Client: What surface of transmembrane protein 254, from Elysia crispata, does my nanobody cover?

Consultant: A mostly helical patch mixing acidic and hydrophobic side chains, plus neighbouring loops. All structures and binding outcomes here are computed, and none is measured.

Client: The target sequence is: MANKDKAVFDKNFFALPKFRWMLVGVPPILFFGLTAYKPNLIPVSLGFVRNASLHLAENYPKAAQLVCGAILFGHSFEAAYAGYLCIDAGMTISTTIKWVSSTFVFGFPSLVLRLQPYLRNVEKSQP

The starting nanobody, numbered sequentially, is: QVQLQESGGGLVQAGGSLRLSCAASGTSDPPPRMGWYRQAPGKEREFVATIRGAGTTYYADSVKGRFTISRDNAKNTVYLQMNSLKPEDTAVYYCAVGPYGSPRSSDGMYYWGQGTQVTVSS

Which residues meet?

Consultant: The binder's CDR2 loop, from Arg52 to Thr56, gathers around the target's Asp88. In CDR3, Tyr100 lies against the target's Phe9, Ala89, Leu119, Val122 and Glu123. This design is our template until a mutant improves on it.

Client: Good or bad for binding: serine in place of Ala54, glycine in place of Pro99, leucine in place of Pro103 and proline in place of Ser105?

Consultant: Very bad, by prediction, with no reliable docking. Ala54 normally nestles against the target's Tyr84, Ile87 and Asp88. The other positions make little contact, but moving prolines may reshape CDR3. No single swap can be blamed.

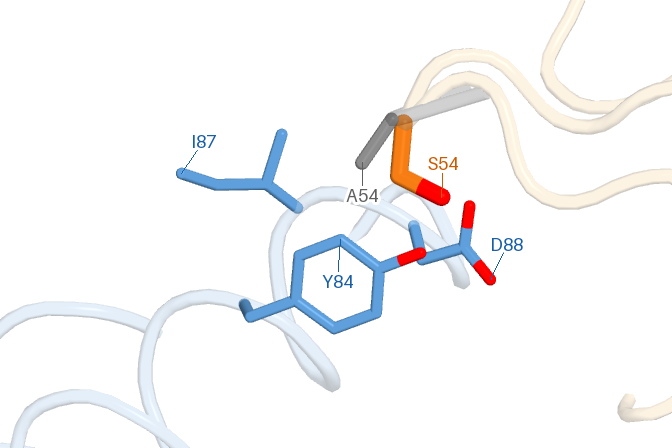
Serine in place of Ala54, overlaid on the template's pose, with the old side chain gray, the new one orange and the target's Tyr84, Ile87 and Asp88 blue. These views use one predicted model apiece and draw its polar contacts as dashes; the text follows the consensus of the predictions, so the two can differ.

Client: Would tyrosine in place of Gly53, asparagine in place of both Gly55 and Thr56, and phenylalanine in place of Ser102 improve our hit?

Consultant: No, a large predicted setback, leaving no convincing pose. The original CDR2 residues all hydrogen-bond to the target's Asp88, and Ser102 rests on its Gln126. Larger side chains may crowd either site.

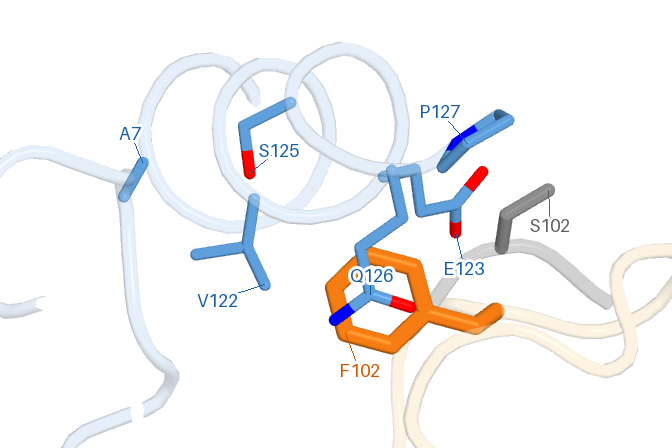
Phenylalanine in place of Ser102, overlaid on the template's pose, near the target's Glu123, Gln126 and Pro127.

Client: Does binding rise with tyrosine in place of Arg33?

Consultant: No, it is predicted to fall sharply, and the binder finds no dependable position. Arg33, in CDR1, has no steady target contact, so lost contacts don't explain this.

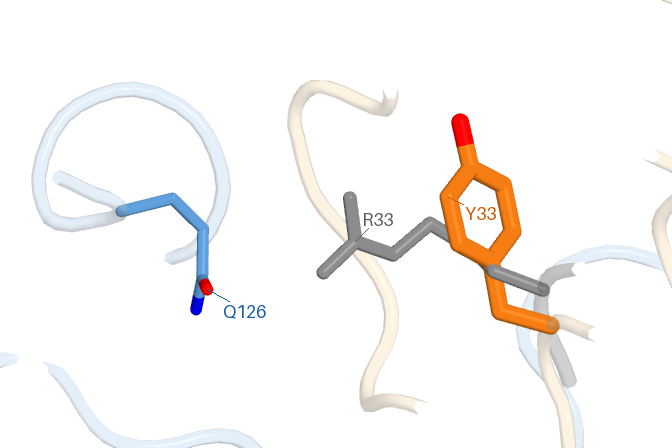
Tyrosine in place of Arg33, with the target's Gln126.

Client: Would isoleucine in place of Pro32 bind any differently from the template?

Consultant: Yes, more weakly in the model. Proline only grazes the target's Asp88 and Ala89, while isoleucine packs against Ala89 and Gly90. However, the binder's Gly55 loses its backbone hydrogen bond to Asp88, so the CDR1 packing may come at CDR2's expense.

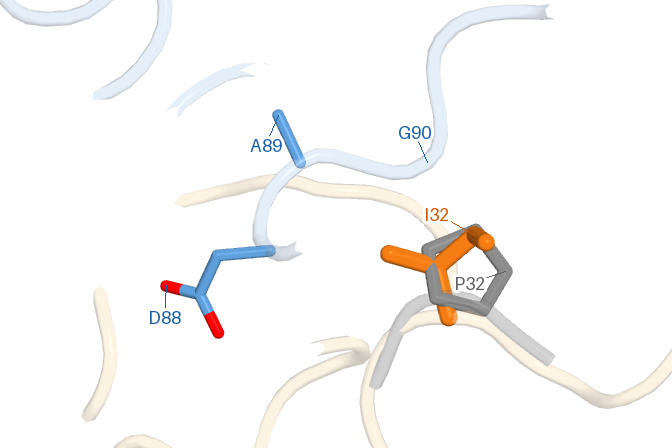
Isoleucine in place of Pro32, beside the target's Asp88, Ala89 and Gly90.

Client: What happens with valine in place of Ser105?

Consultant: Binding likely goes down. Valine sits against the target's Pro127, which serine merely brushes, and the binder's Arg52 gains a salt bridge to Asp88. But Gly55 and Thr56 lose their backbone hydrogen bonds to Asp88, which may matter more.

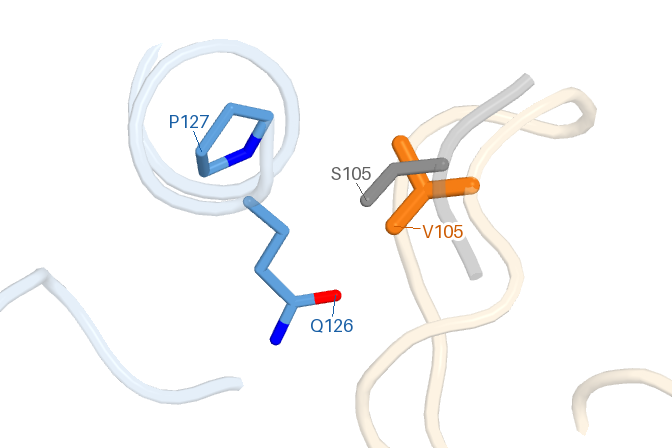
Valine in place of Ser105, near the target's Gln126 and Pro127.

Client: Good or bad: glutamine in place of Gly53, tyrosine in place of Thr56, glycine in place of Ser102 and glutamate in place of Pro103?

Consultant: Predicted to be very bad, with no credible complex. Thr56's small hydroxyl side chain hydrogen-bonds to the target's Tyr84 and Asp88, a geometry tyrosine probably cannot copy. Glutamate may also be repelled by the target's Glu123, though these causes cannot be separated.

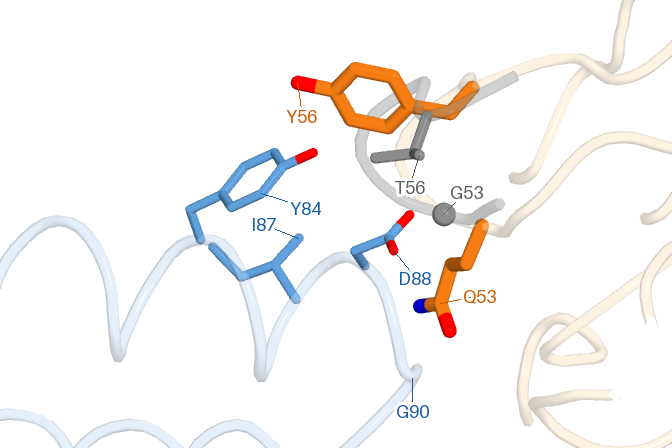
Tyrosine in place of Thr56 and glutamine in place of Gly53, with the target's Tyr84, Ile87 and Asp88.

Client: Would lysine in place of Arg52 improve on the template?

Consultant: No, the prediction is a major setback, without a settled pose. Arginine leans on the target's Asp88 and forms a salt bridge with Glu123. Lysine keeps the charge, so arginine's reach or broad, flat tip may be what counts.

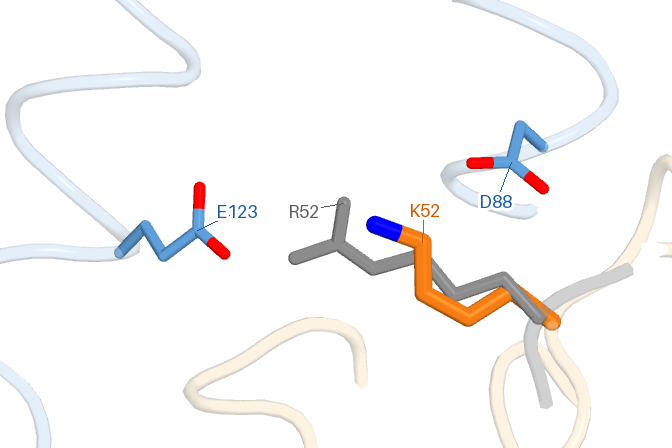
Lysine in place of Arg52, with the target's Asp88 and Glu123.

Client: Does binding rise with asparagine in place of Gly53, arginine in place of Ala54, tryptophan in place of Tyr100 and tyrosine in place of Asp107?

Consultant: No, computed binding falls steeply, and docking becomes unreliable. Every swap adds bulk at a contact. Tryptophan also lacks the hydroxyl that suits Tyr100 to hydrogen bonding with the target's Glu123, though its share of the loss is unknown.

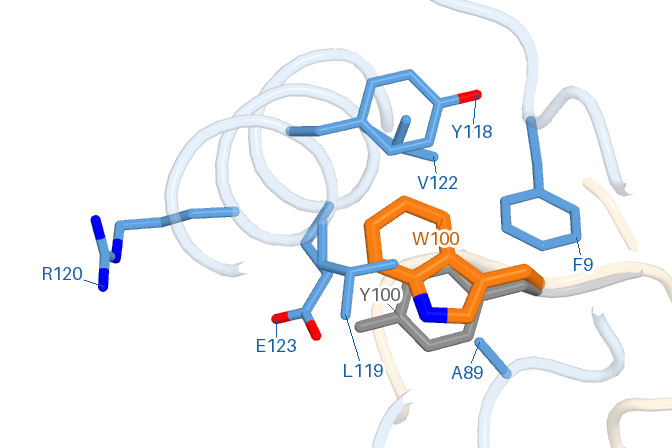
Tryptophan in place of Tyr100, overlaid on the template's pose, among the target's Phe9, Ala89, Leu119, Val122 and Glu123.

Client: Would valine in place of Gly53, asparagine in place of both Pro99 and Ser102, and threonine in place of Gly108 bind any differently?

Consultant: Yes, more strongly by prediction, so this mutant becomes the template. Val53 keeps the backbone hydrogen bond to the target's Asp88 and adds packing against it and Ile87. Asn99 touches the target's Phe9 and hydrogen-bonds to its backbone, where proline makes no steady contact. Asn102 adds hydrogen bonds with Gln126 and Pro127, its amide suiting their exposed backbone, while Thr108 just skims Gln126.

The binder's Arg52 also gains a salt bridge to Asp88, although Ala54 leaves Ile87 and Thr56 loses its backbone bond to Asp88. The credit belongs to the swaps as a group.

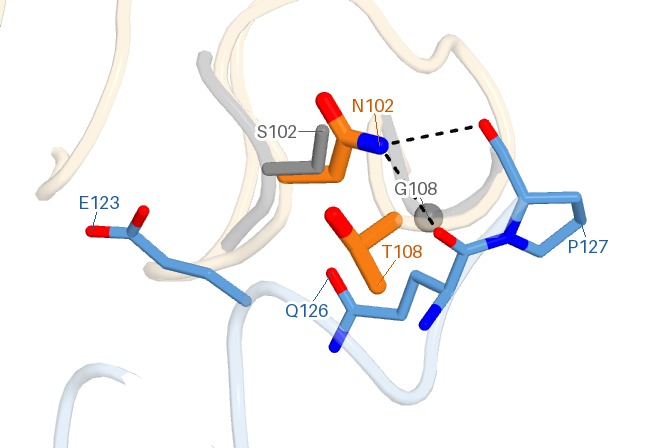
Asparagine in place of Ser102 and threonine in place of Gly108, near the target's Glu123, Gln126 and Pro127.

Client: What happens with glutamine in place of Arg33?

Consultant: Binding likely goes up, and this mutant is now the template. Neither residue holds a steady target contact. Meanwhile, the binder's Arg52 loses its salt bridge to Asp88 and Asp107 eases off Pro127, so the contacts don't account for the gain.

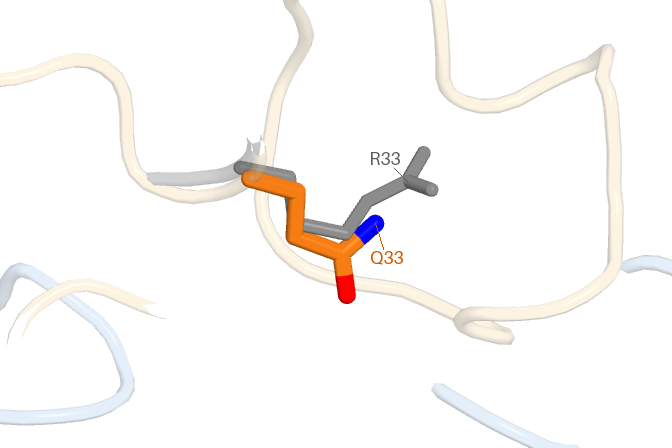
Glutamine in place of Arg33, with no target residue close enough to be drawn.

Client: Good or bad: tyrosine in place of Arg52, isoleucine in place of Val53, threonine in place of Asn99 and histidine in place of Thr108?

Consultant: Very bad in the model, which cannot place the binder with confidence. Tyrosine cannot form Arg52's salt bridge with the target's Glu123. That is one plausible cause, but the residues touching Ile87, Phe9 and Gln126 change too.

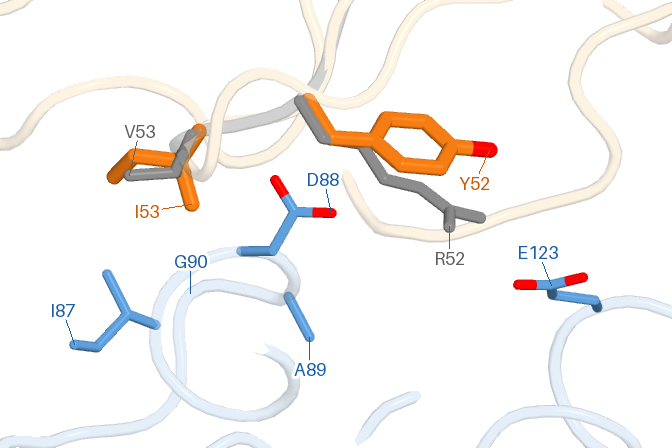
Isoleucine in place of Val53 and tyrosine in place of Arg52, overlaid on the template's pose, near the target's Ile87, Asp88 and Glu123.

Client: Would arginine in place of Gly55, phenylalanine in place of Thr56, valine in place of Ser105 and serine in place of Asp107 improve our hit?

Consultant: No, a severe setback is expected, with no trustworthy pose. Phenylalanine cannot make Thr56's hydrogen bonds to the target's Tyr84 and Asp88, and arginine may strain the turn where Gly55 bonds to Asp88. Ser105 and Asp107 make only glancing contact, but cannot be ruled out.

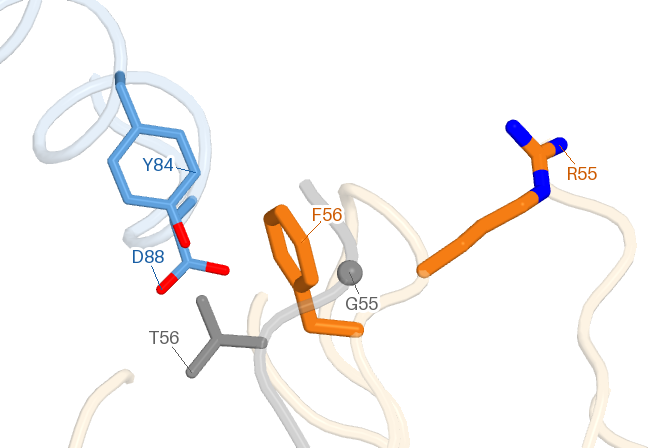
Phenylalanine in place of Thr56 and arginine in place of Gly55, with the target's Tyr84 and Asp88.

Client: Does binding rise with glycine in place of Pro32, isoleucine in place of Val53, leucine in place of Tyr100 and histidine in place of Asn102?

Consultant: No, predicted binding falls a long way. Leu100 still touches the target's Phe9, Ala89 and Val122, but gives up Leu119 and the hydrogen bond to Glu123. Ile53 loses Ile87, and Gly32 stays marginal. His102 hydrogen-bonds to Gln126, but without asparagine's backbone bonds. Despite small gains in CDR2, the binder's Asn99 and Thr108 also lose their packing.

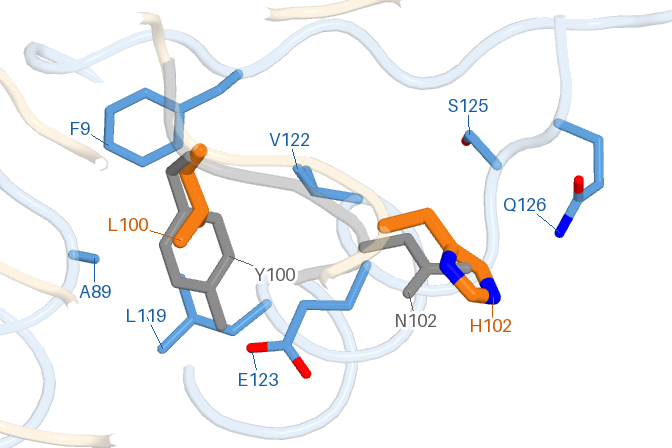
Leucine in place of Tyr100 and histidine in place of Asn102, with the target's Phe9, Leu119, Val122, Glu123 and Gln126.

Client: On this template, would lysine in place of Arg52 bind any differently?

Consultant: Yes, far more weakly in the prediction. Lysine keeps both the Asp88 contact and the Glu123 salt bridge. The binder's Val53 slips off the target's Ile87, while Ser105 gains a hydrogen bond to Pro127's backbone. Those shifts hardly explain so large a drop, but charge alone again seems insufficient.

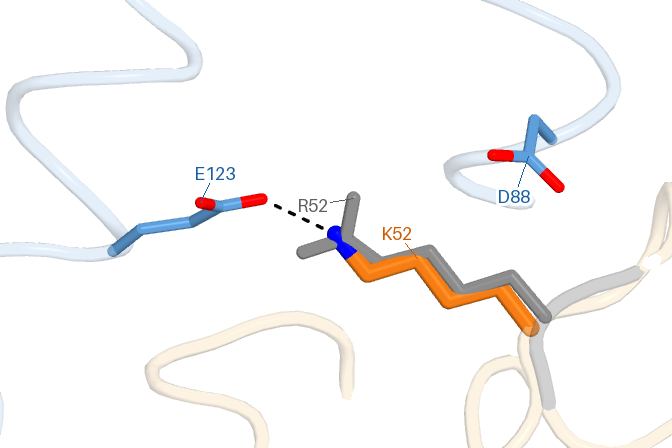
Lysine in place of Arg52, beside the target's Asp88 and Glu123.

Client: What happens with phenylalanine in place of Asn99?

Consultant: Binding likely goes down. Asparagine rests against the target's Phe9, whereas the new ring finds no lasting contact. An aromatic neighbour does not guarantee stacking.

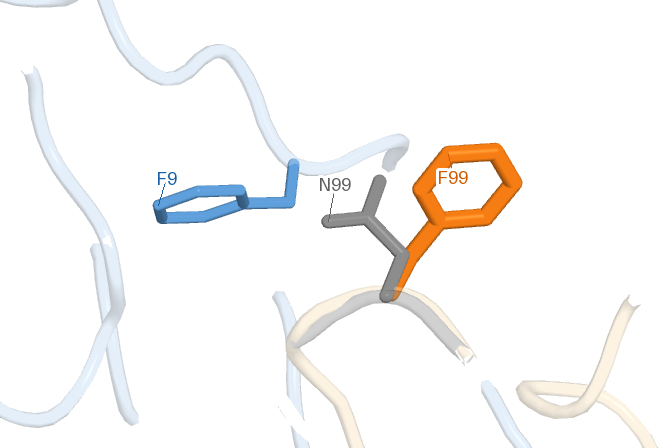
Phenylalanine in place of Asn99, with the target's Phe9.

Client: Good or bad: histidine in place of Tyr100?

Consultant: Very bad, as computed, and no clear pose survives. Histidine is shorter and more polar, so it probably cannot both cover the target's hydrophobic patch and reach Glu123.

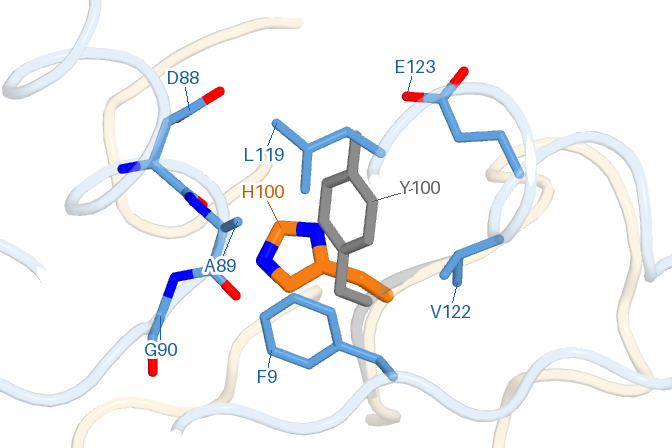
Histidine in place of Tyr100, overlaid on the template's pose, among the target's Phe9, Ala89, Leu119, Val122 and Glu123.

Client: Would tyrosine in place of Gly101 improve on the template?

Consultant: No, a large modelled setback, with docking left uncertain. Glycine lightly brushes the target's Val122, Glu123 and Gln126. There may be no room for a ring, or the loop may need glycine's flexibility.

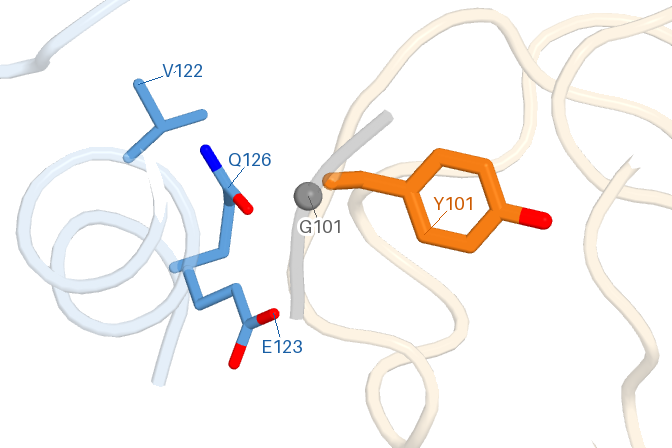
Tyrosine in place of Gly101, overlaid on the template's pose, near the target's Val122, Glu123 and Gln126.

Client: Does binding rise with aspartate in place of Asn102?

Consultant: No, it is predicted to fall sharply. Aspartate still touches the target's Gln126, but the hydrogen bonds disappear. It lacks asparagine's amide donor and puts negative charge near Glu123, and either could hurt. The binder's Asn99 also leaves Phe9, while Asp107 settles against Pro127.

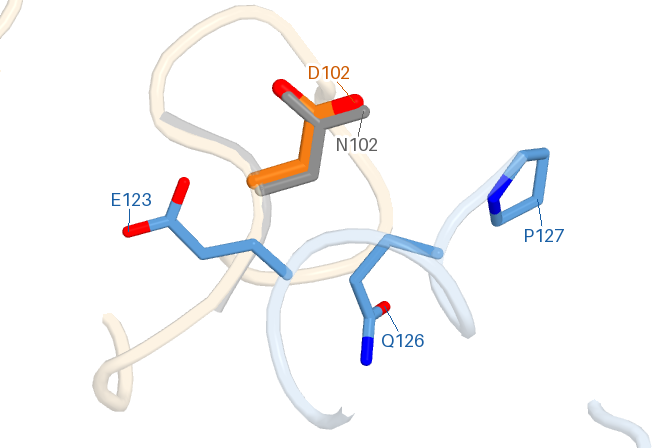
Aspartate in place of Asn102, near the target's Glu123, Gln126 and Pro127.

Client: Which design is best overall?

Consultant: The template carrying Gln33, Val53, Asn99, Asn102 and Thr108. It is predicted to bind far better than the start, with moderate confidence in its interface.

Its sequence is: QVQLQESGGGLVQAGGSLRLSCAASGTSDPPPQMGWYRQAPGKEREFVATIRVAGTTYYADSVKGRFTISRDNAKNTVYLQMNSLKPEDTAVYYCAVGNYGNPRSSDTMYYWGQGTQVTVSS

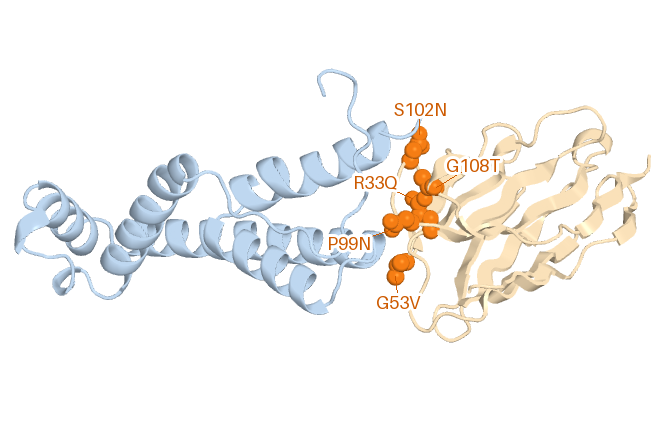
The whole final complex, with the target pale blue, the binder pale orange and side chains that differ from the start as orange spheres.

Client: What does this target want from a binder?

Consultant: The predictions favor a compact CDR2 hydrogen-bonding to the target's Asp88, with valine at 53 against Ile87, small residues at 54 and 55, and threonine at 56 bonding to Tyr84. They favor arginine specifically at 52 for Glu123, and tyrosine at 100 to cover the hydrophobic patch while also bonding to Glu123. Asparagine suits 99, beside Phe9, and 102, along Gln126's backbone. Glutamine is preferred at 33, for reasons the contacts don't reveal.

They disfavor lysine at 52, histidine at 100, aspartate at 102 and the aromatic rings tried at 33, 99 and 101. Extra hydrophobic packing at the edges also fares poorly when it costs hydrogen bonds to Asp88.